A small protein that binds a surface of β-strands and loops has two chemical problems to solve at once. Exposed backbone groups need new hydrogen-bond partners when water is displaced, and the side chains around them need a surface of matching shape and polarity. The target here was a sortilin N-terminal domain-containing protein from unclassified Candidatus Tectomicrobia, and its partner was a 66-residue minibinder.

Target sequence: MGTHHTLLRSDDAGKTWKEVKVSSQHPKLEIMSIAPDMRNPKVVYLGTHEAGVFKTTDGGATWVRMNKNLGGMDIHGLAFDPNSTEKLHAAVRDGADGIYRTRDGGKNWERVADGPKGEVKVLASVNISTGMGGIYLYAGTTEGLFRSPD

Starting binder: DLDVEEVARAVRPLLELLRRRGIGRVISVFAYPDPDPPYLRVVVVVEDKNGDIIVVDVRLRRRRRQ

This is the structural model for those sequences.
């Protein structure tokens, strides 16, 4: 029985698992990061090692590349804005590396000015539910931890 | 490569911890290999008691055999 680098998904709290196939053109595609949509679990974004960002809107049956204006293809982190399912940050490791942001569900990306300058290995966001909707974006880099209050 | 039984076994303690802490109801779990070979990357989507969504994203070590 053949095995692959795969993405497994459970929709019943770990009782059963299904394999998710992303691209037949990249049979050894390495997943670096995954960002599920908090309002619609059929929508998921993947960051990959050399193919950029993929997005599904049908629970993983089909995937579309969402790489417009990304400065590179090695995506080491993806994080949703906890207050908007159309806004994400992506940590790009190669090319014009840095933190990129989409405001339109991955249709277009822009590089965040004044973001961390080193290689980014971890990207996380935390929603502080104090009724104010504040978020923090944390990026761990080879040059240290970067925090953005935006 | 992922083995379903290995993944289920590795993830179960995390899901039990979340249940014991009263974080909320687990909606979805994703698992994939971390680029660092001894680790499994796991993303858990949880709905808390207020209806808010929490995403738990962790690395679990893949060291166990029977």

Every structure was computed, and every binding outcome was inferred from those models without measurement.

In the starting model, the binder's first strand paired with the target strand spanning L8 to S10, while its first helix rested on target L8 and W17. Each new design was made from the best so far, called the incumbent, and compared with it. All replacements were in the binder.

## Design 1: V29Y

Predicted affinity for V29Y was severely compromised. Binder V29, in the first strand, had made a backbone hydrogen bond with target S10 and rested against target W17. With tyrosine, no reliable bound arrangement emerged. The large ring probably could not fit beside W17 while the strands stayed paired, and the starting binder remained the incumbent.

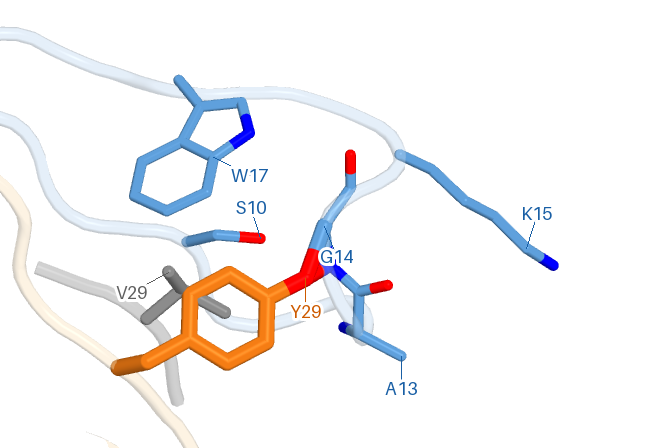
V29Y beside target S10, A13 and W17, with the old side chain in gray, the new one in orange and target residues in blue. Throughout, dashed lines are the polar contacts of just the one model drawn; the discussion ignores those that don't recur across predictions.

## Design 2: F30W

With F30W, predicted binding went up. Binder F30, also in the first strand, had sat among target L7, R9, I34 and V44. Tryptophan kept these neighbors and reached target V20 and W63 as well, suggesting that its larger ring filled a mostly hydrophobic pocket more completely. The gain came despite the loss of a hydrogen bond from binder S28 to target D11. This design became the incumbent.

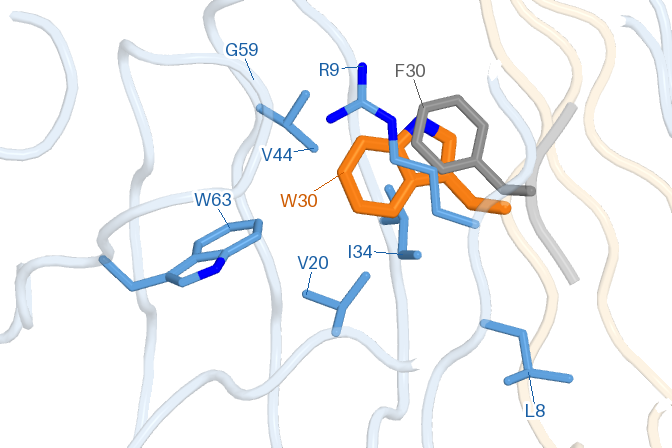
F30W among target R9, V20, I34, V44 and W63.

## Design 3: L15Q+W30F

L15Q+W30F left a much weaker binder in the prediction. In the helix, binder L15 had only grazed target A13 and G14, whereas glutamine hydrogen-bonded to the A13 backbone. Phenylalanine at position 30, however, gave up target V20, V44 and W63. The binder shifted, regaining the bond from its S28 to target D11 and losing one from its D1 to target H4. The smaller ring was a likely cause, although the effect of L15Q was not separated from it. Neither replacement was kept.

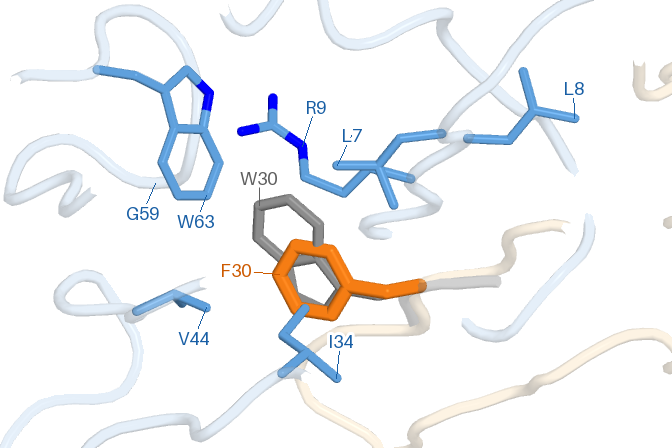
W30F among target L7, R9, I34, V44 and W63.

## Design 4: R62S

When R62S was applied, modelled binding persisted essentially unchanged. Position 62 lay in a loop near the binder's C-terminus, where neither arginine nor serine made lasting contact with the target. The pose moved, but the positive charge appeared dispensable. The incumbent stood.

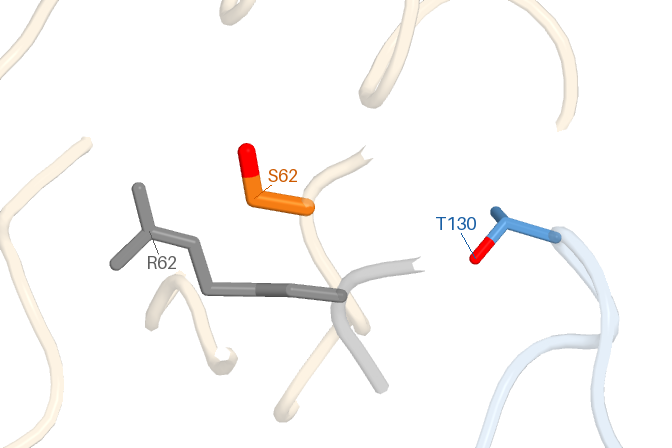
R62S shown with target T130.

## Design 5: I27R

As for I27R, predicted binding stayed about where it was. Both side chains at this first-strand position merely brushed target S10, D11 and P41, which may explain why a charge could replace a hydrocarbon without penalty. Binder V45 gained contact with target P41, but the replacement was not carried forward.

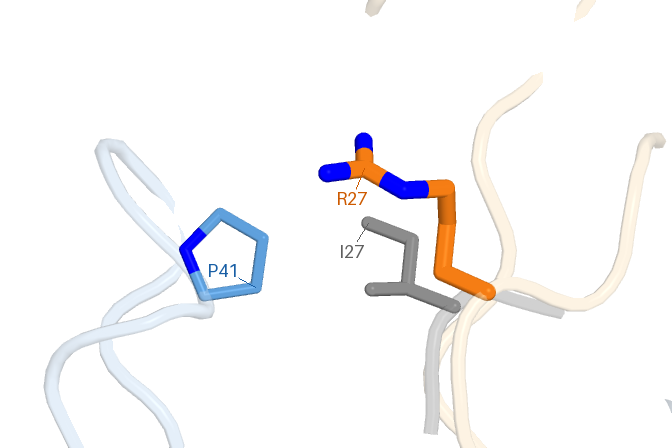
I27R beside target P41.

## Design 6: D1H+L2S

Introducing D1H+L2S gave looser predicted binding. In the binder's N-terminal loop, D1 had hydrogen-bonded to target H4, while L2 had made a backbone hydrogen bond with target H5 and lain against H5 and L8. Neither new residue held on to the target. As the pose shifted, binder P33 traded target T6 for H4, and binder W30 lost target V20. Release of the terminus plausibly explained the decline, though neither replacement could be blamed alone. Both were discarded.

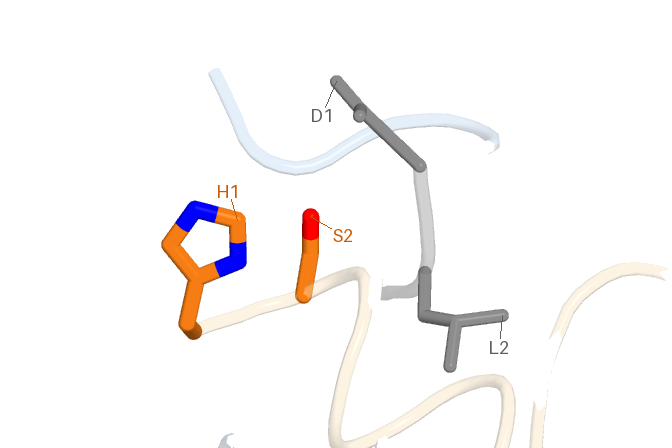
D1H+L2S, with the old binder laid onto the new pose and no target residue near enough to draw.

## Design 7: S28A+V29I

Computed affinity for S28A+V29I improved. In the first strand, alanine at position 28 was as peripheral as serine had been. Isoleucine at 29 preserved the backbone bond to target S10 and the contact with W17, and added packing against S10 and A13. Binder W30 also reached target G59, and binder V45 reached target P41, although the N-terminus lost its hydrogen bond to target H4 and its packing against H5.

Isoleucine retains valine's strand-favoring β-branch while adding a carbon, so a snugger fit was a reasonable explanation, but S28A may also have contributed. Both replacements joined F30W in the incumbent.

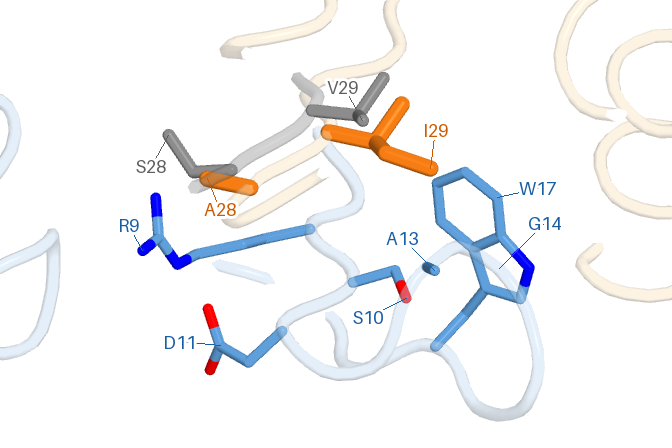
S28A+V29I beside target R9, S10, D11, A13 and W17.

## Design 8: R65K

With R65K, predicted binding stayed put. Binder R65, in the C-terminal loop, had made only glancing contact with target H4, and lysine made none that lasted. The exchange conserved the charge at a position that seemed to contribute little, and it was not adopted.

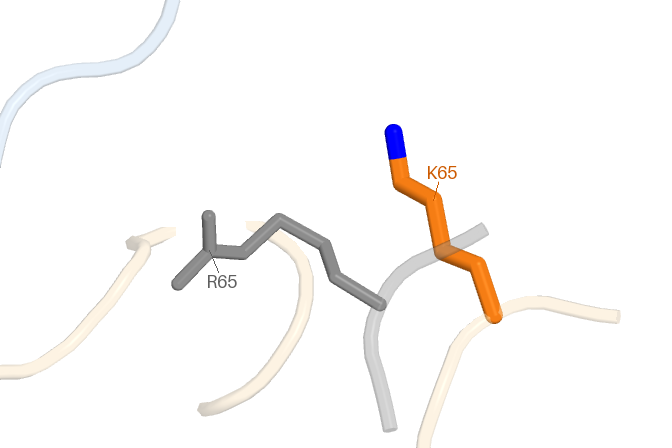
R65K, with the old binder superimposed on the new pose and no target residue within drawing range.

## Design 9: L2T+D3Y

L2T+D3Y left a binder predicted to be about equally good. Threonine lost the backbone bond to target H5 and the packing against target L8 that leucine had supplied. Its loop neighbor, which as aspartate had only skimmed target T3, now lay against target H4, T6 and L8 and hydrogen-bonded to the T6 backbone. In the shifted pose, tyrosine may have compensated for the lost anchor. The incumbent was retained.

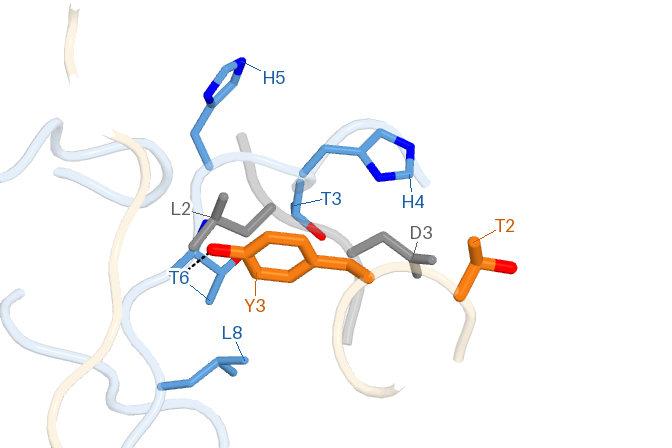
L2T+D3Y beside target T3, H4, H5, T6 and L8.

## Design 10: W30E

When W30E was applied, modelled binding weakened sharply. Binder W30 had been enclosed by target L7, R9, V20, I34, V44, G59 and W63, and with glutamate the binder could no longer be placed with confidence. A carboxylate is costly to remove from water and offers little nonpolar surface, and nearby target R9 apparently could not make up for that. Tryptophan stayed.

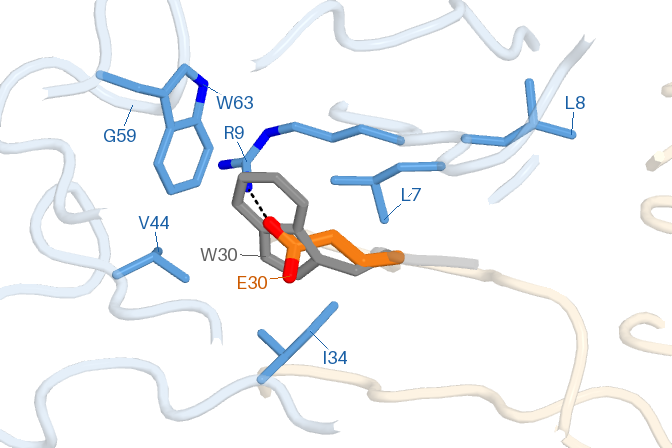
W30E among target L7, R9, I34, V44 and W63.

## Design 11: V4F+V26F

In the case of V4F+V26F, predicted binding got worse. Binder F4, in the helix, kept valine's contacts with target L8 and W17 and added K18, while position 26, in the first strand, still met target A13. Binder A31 and V55 gained contact with target W17 and Y136 respectively, but binder I29 lost its packing against target S10. The extra bulk may have disturbed the strand's fit, though the contacts did not identify which ring was responsible. Both valines were kept.

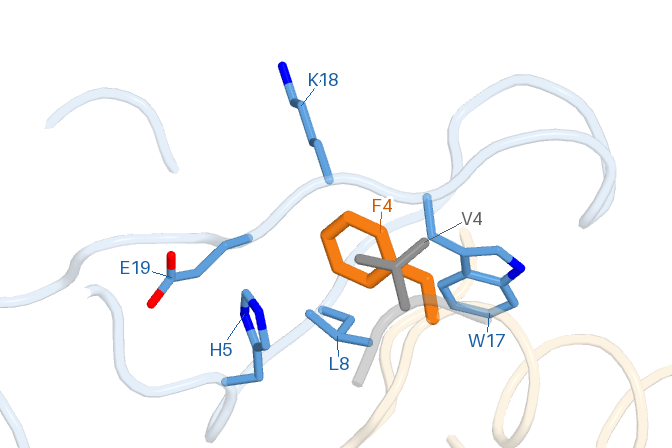
V4F near target L8, W17 and K18.

## Design 12: A8Q+R41Q

Introducing A8Q+R41Q left computed binding roughly steady. Binder A8, in the helix, had scarcely reached target W17, whereas glutamine lay against it and hydrogen-bonded to the backbone of target K15. In the second strand, position 41 lost a faint contact with target M32. The pose shifted, and binder A31 gained target W17, but binder V7 and V11 lost target L8 and W17 respectively. Gains and losses apparently balanced, and the incumbent stood.

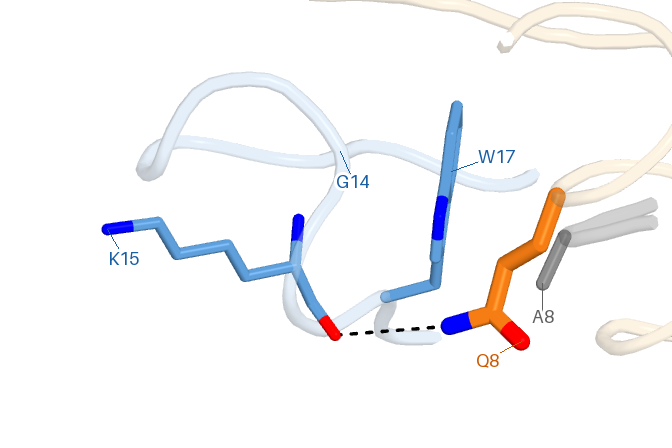
A8Q beside target G14, K15 and W17.

## Design 13: L2Y

Predicted affinity for L2Y was compromised. Leucine's backbone bond to target H5 and its contact with target L8 both disappeared, and tyrosine found no stable partner, although binder A31 gained target W17. This lone replacement showed that position 2 mattered in the models, and suggested that a large ring could not stand in for leucine's shape. It was discarded.

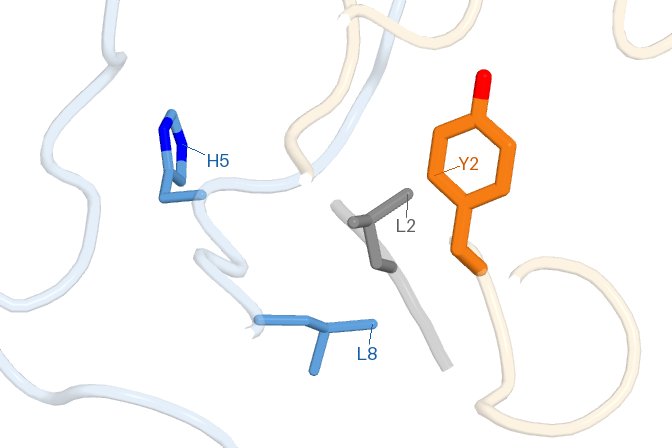
L2Y shown with target H5 and L8.

## Design 14: A31F

A31F left a binder predicted to be far weaker. This first-strand position kept its backbone bond to target L8, and the new ring met target W17, but binder V4 lost its contact with L8. That small change did not fully explain so large a decline. One possibility was that phenylalanine crowded the space where the binder's helix and strand converged on the target. Alanine was retained.

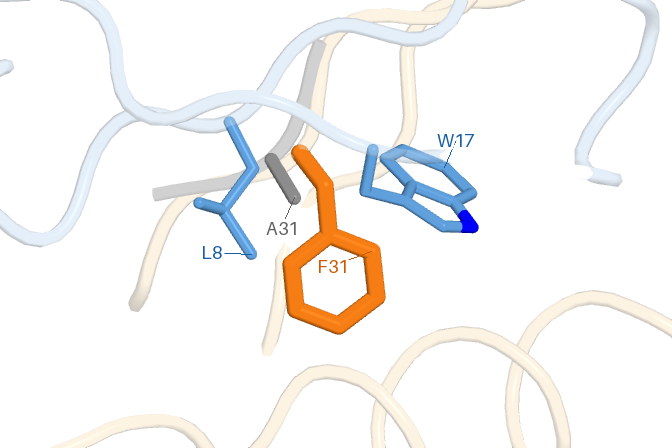
A31F beside target L8 and W17.

## Design 15: I29L+Y32V

When I29L+Y32V was applied, modelled binding weakened greatly. Yet both first-strand positions kept their partners: target S10, A13 and W17 for residue 29, including the backbone bond, and target L7, I31 and I34 for residue 32. Binder V55 lost target M38, while binder A31 and V43 gained target W17 and I34 respectively. The contacts therefore offered no clear explanation. Leucine lacks a β-branch and valine covers less surface than tyrosine, so either could have degraded the fit. Neither was kept.

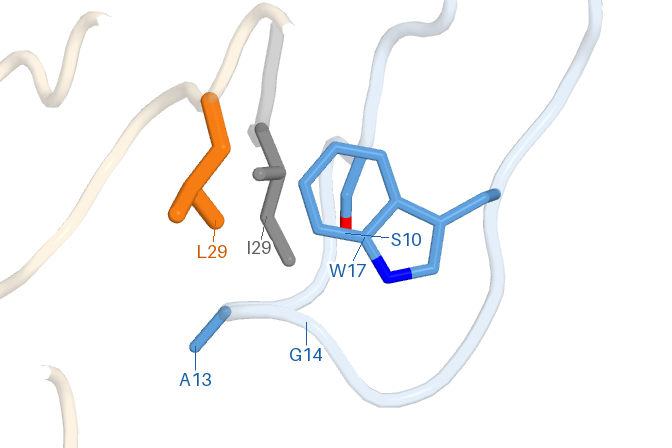
I29L beside target S10, A13, G14 and W17.

## Design 16: D1E+L15V

As for D1E+L15V, predicted binding remained much as before. Binder D1 had lain against target H4 and H5 and formed a salt bridge with target K28, whereas the longer glutamate only brushed target T3 and H5. In the helix, V15 met target A13 more firmly than leucine had. Binder A31 gained target W17, and binder I29 lost its packing against target S10. The salt bridge was thus either worth little or offset by the gains. The incumbent stood.

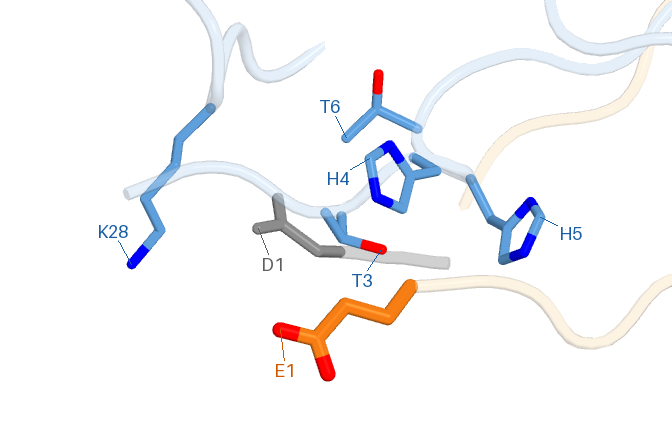
D1E near target T3, H4, H5 and K28.

## Design 17: R41Q

Introducing R41Q alone gave steady predicted binding. The slight contact between this second-strand arginine and target M32 vanished, and binder P35 also parted from M32. These contacts seemed to contribute little, but removing them brought no advantage, so arginine stayed.

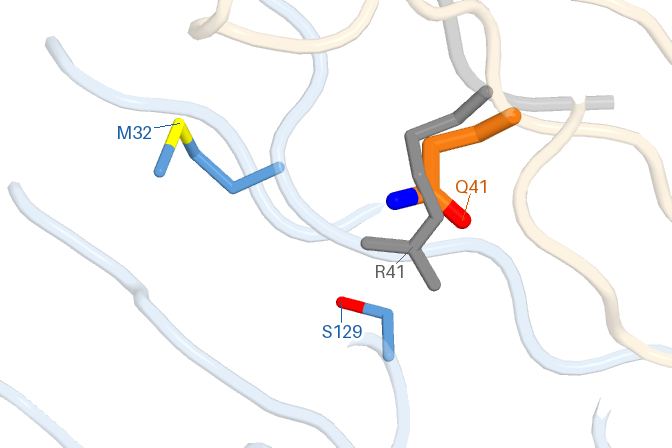
R41Q shown with target M32 and S129.

## Design 18: L2E

Computed affinity for L2E was reduced. Like the other replacements for this leucine, glutamate lost the backbone bond to target H5 and the packing against target L8. The binder shifted, its A31 gaining target W17 and its V55 losing target M38. A charged side chain was presumably a poor partner for nonpolar L8, and it was not adopted.

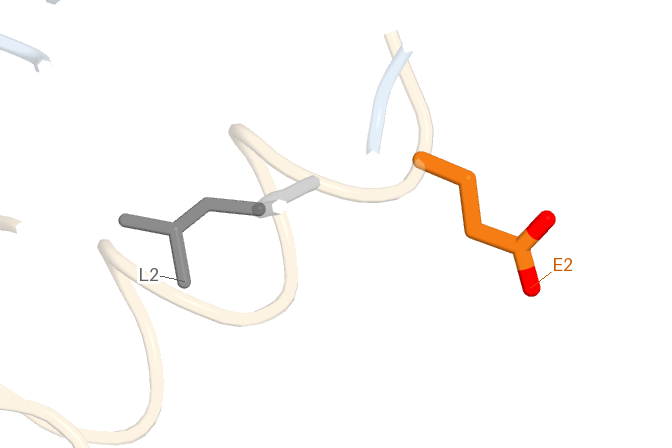
L2E, with the old binder overlaid on the new pose and no target residue close enough to show.

## The resulting binder

The best binder overall was design 7, which carried S28A+F30W+V29I relative to the start. Its interface was modelled with confidence, and it was predicted to bind far better than the starting protein.

Final sequence: DLDVEEVARAVRPLLELLRRRGIGRVIAIWAYPDPDPPYLRVVVVVEDKNGDIIVVDVRLRRRRRQ

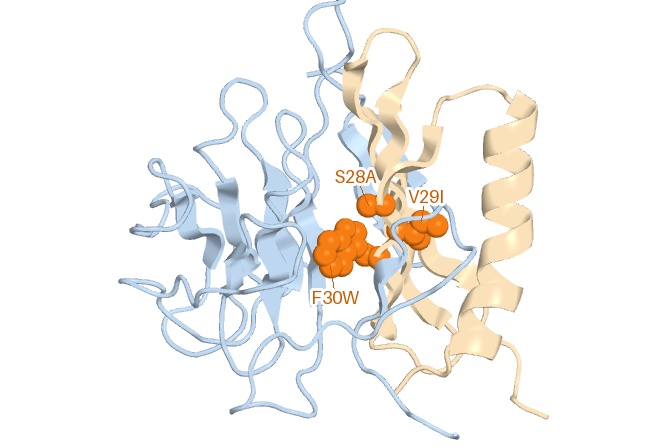
The final complex, with the target in pale blue, the binder in pale orange and the side chains of S28A, V29I and F30W as orange spheres.

The predictions favored a binder strand paired through the backbones of residues 29 and 31 with target S10 and L8, and each side chain along it had its own requirement. Position 30 did best with tryptophan, which reached target V20 and W63. Position 29 suited a β-branched aliphatic residue, best as isoleucine alongside A28, and position 31 suited a small one. Binder Y32 was worth preserving, although it was never tested alone. Around this core, helix valines 4, 7 and 11 covered the patch formed by target L8 and W17, and binder V43, V45, I53 and V55 covered the patch formed by target P36, M38 and P41. Leucine at position 2 secured the N-terminus, and its loss was tolerated only when accompanied by D3Y.

The changes to avoid were glutamate at 30, an aromatic ring at 29 or 31, phenylalanines at 4 and 26 together, and release of the N-terminus without a substitute anchor. Peripheral positions 27, 41, 62 and 65 accepted the replacements tried but gained nothing from them. In the models, this target rewarded added bulk where it had a pocket to fill, and compact nonpolar side chains around its W17.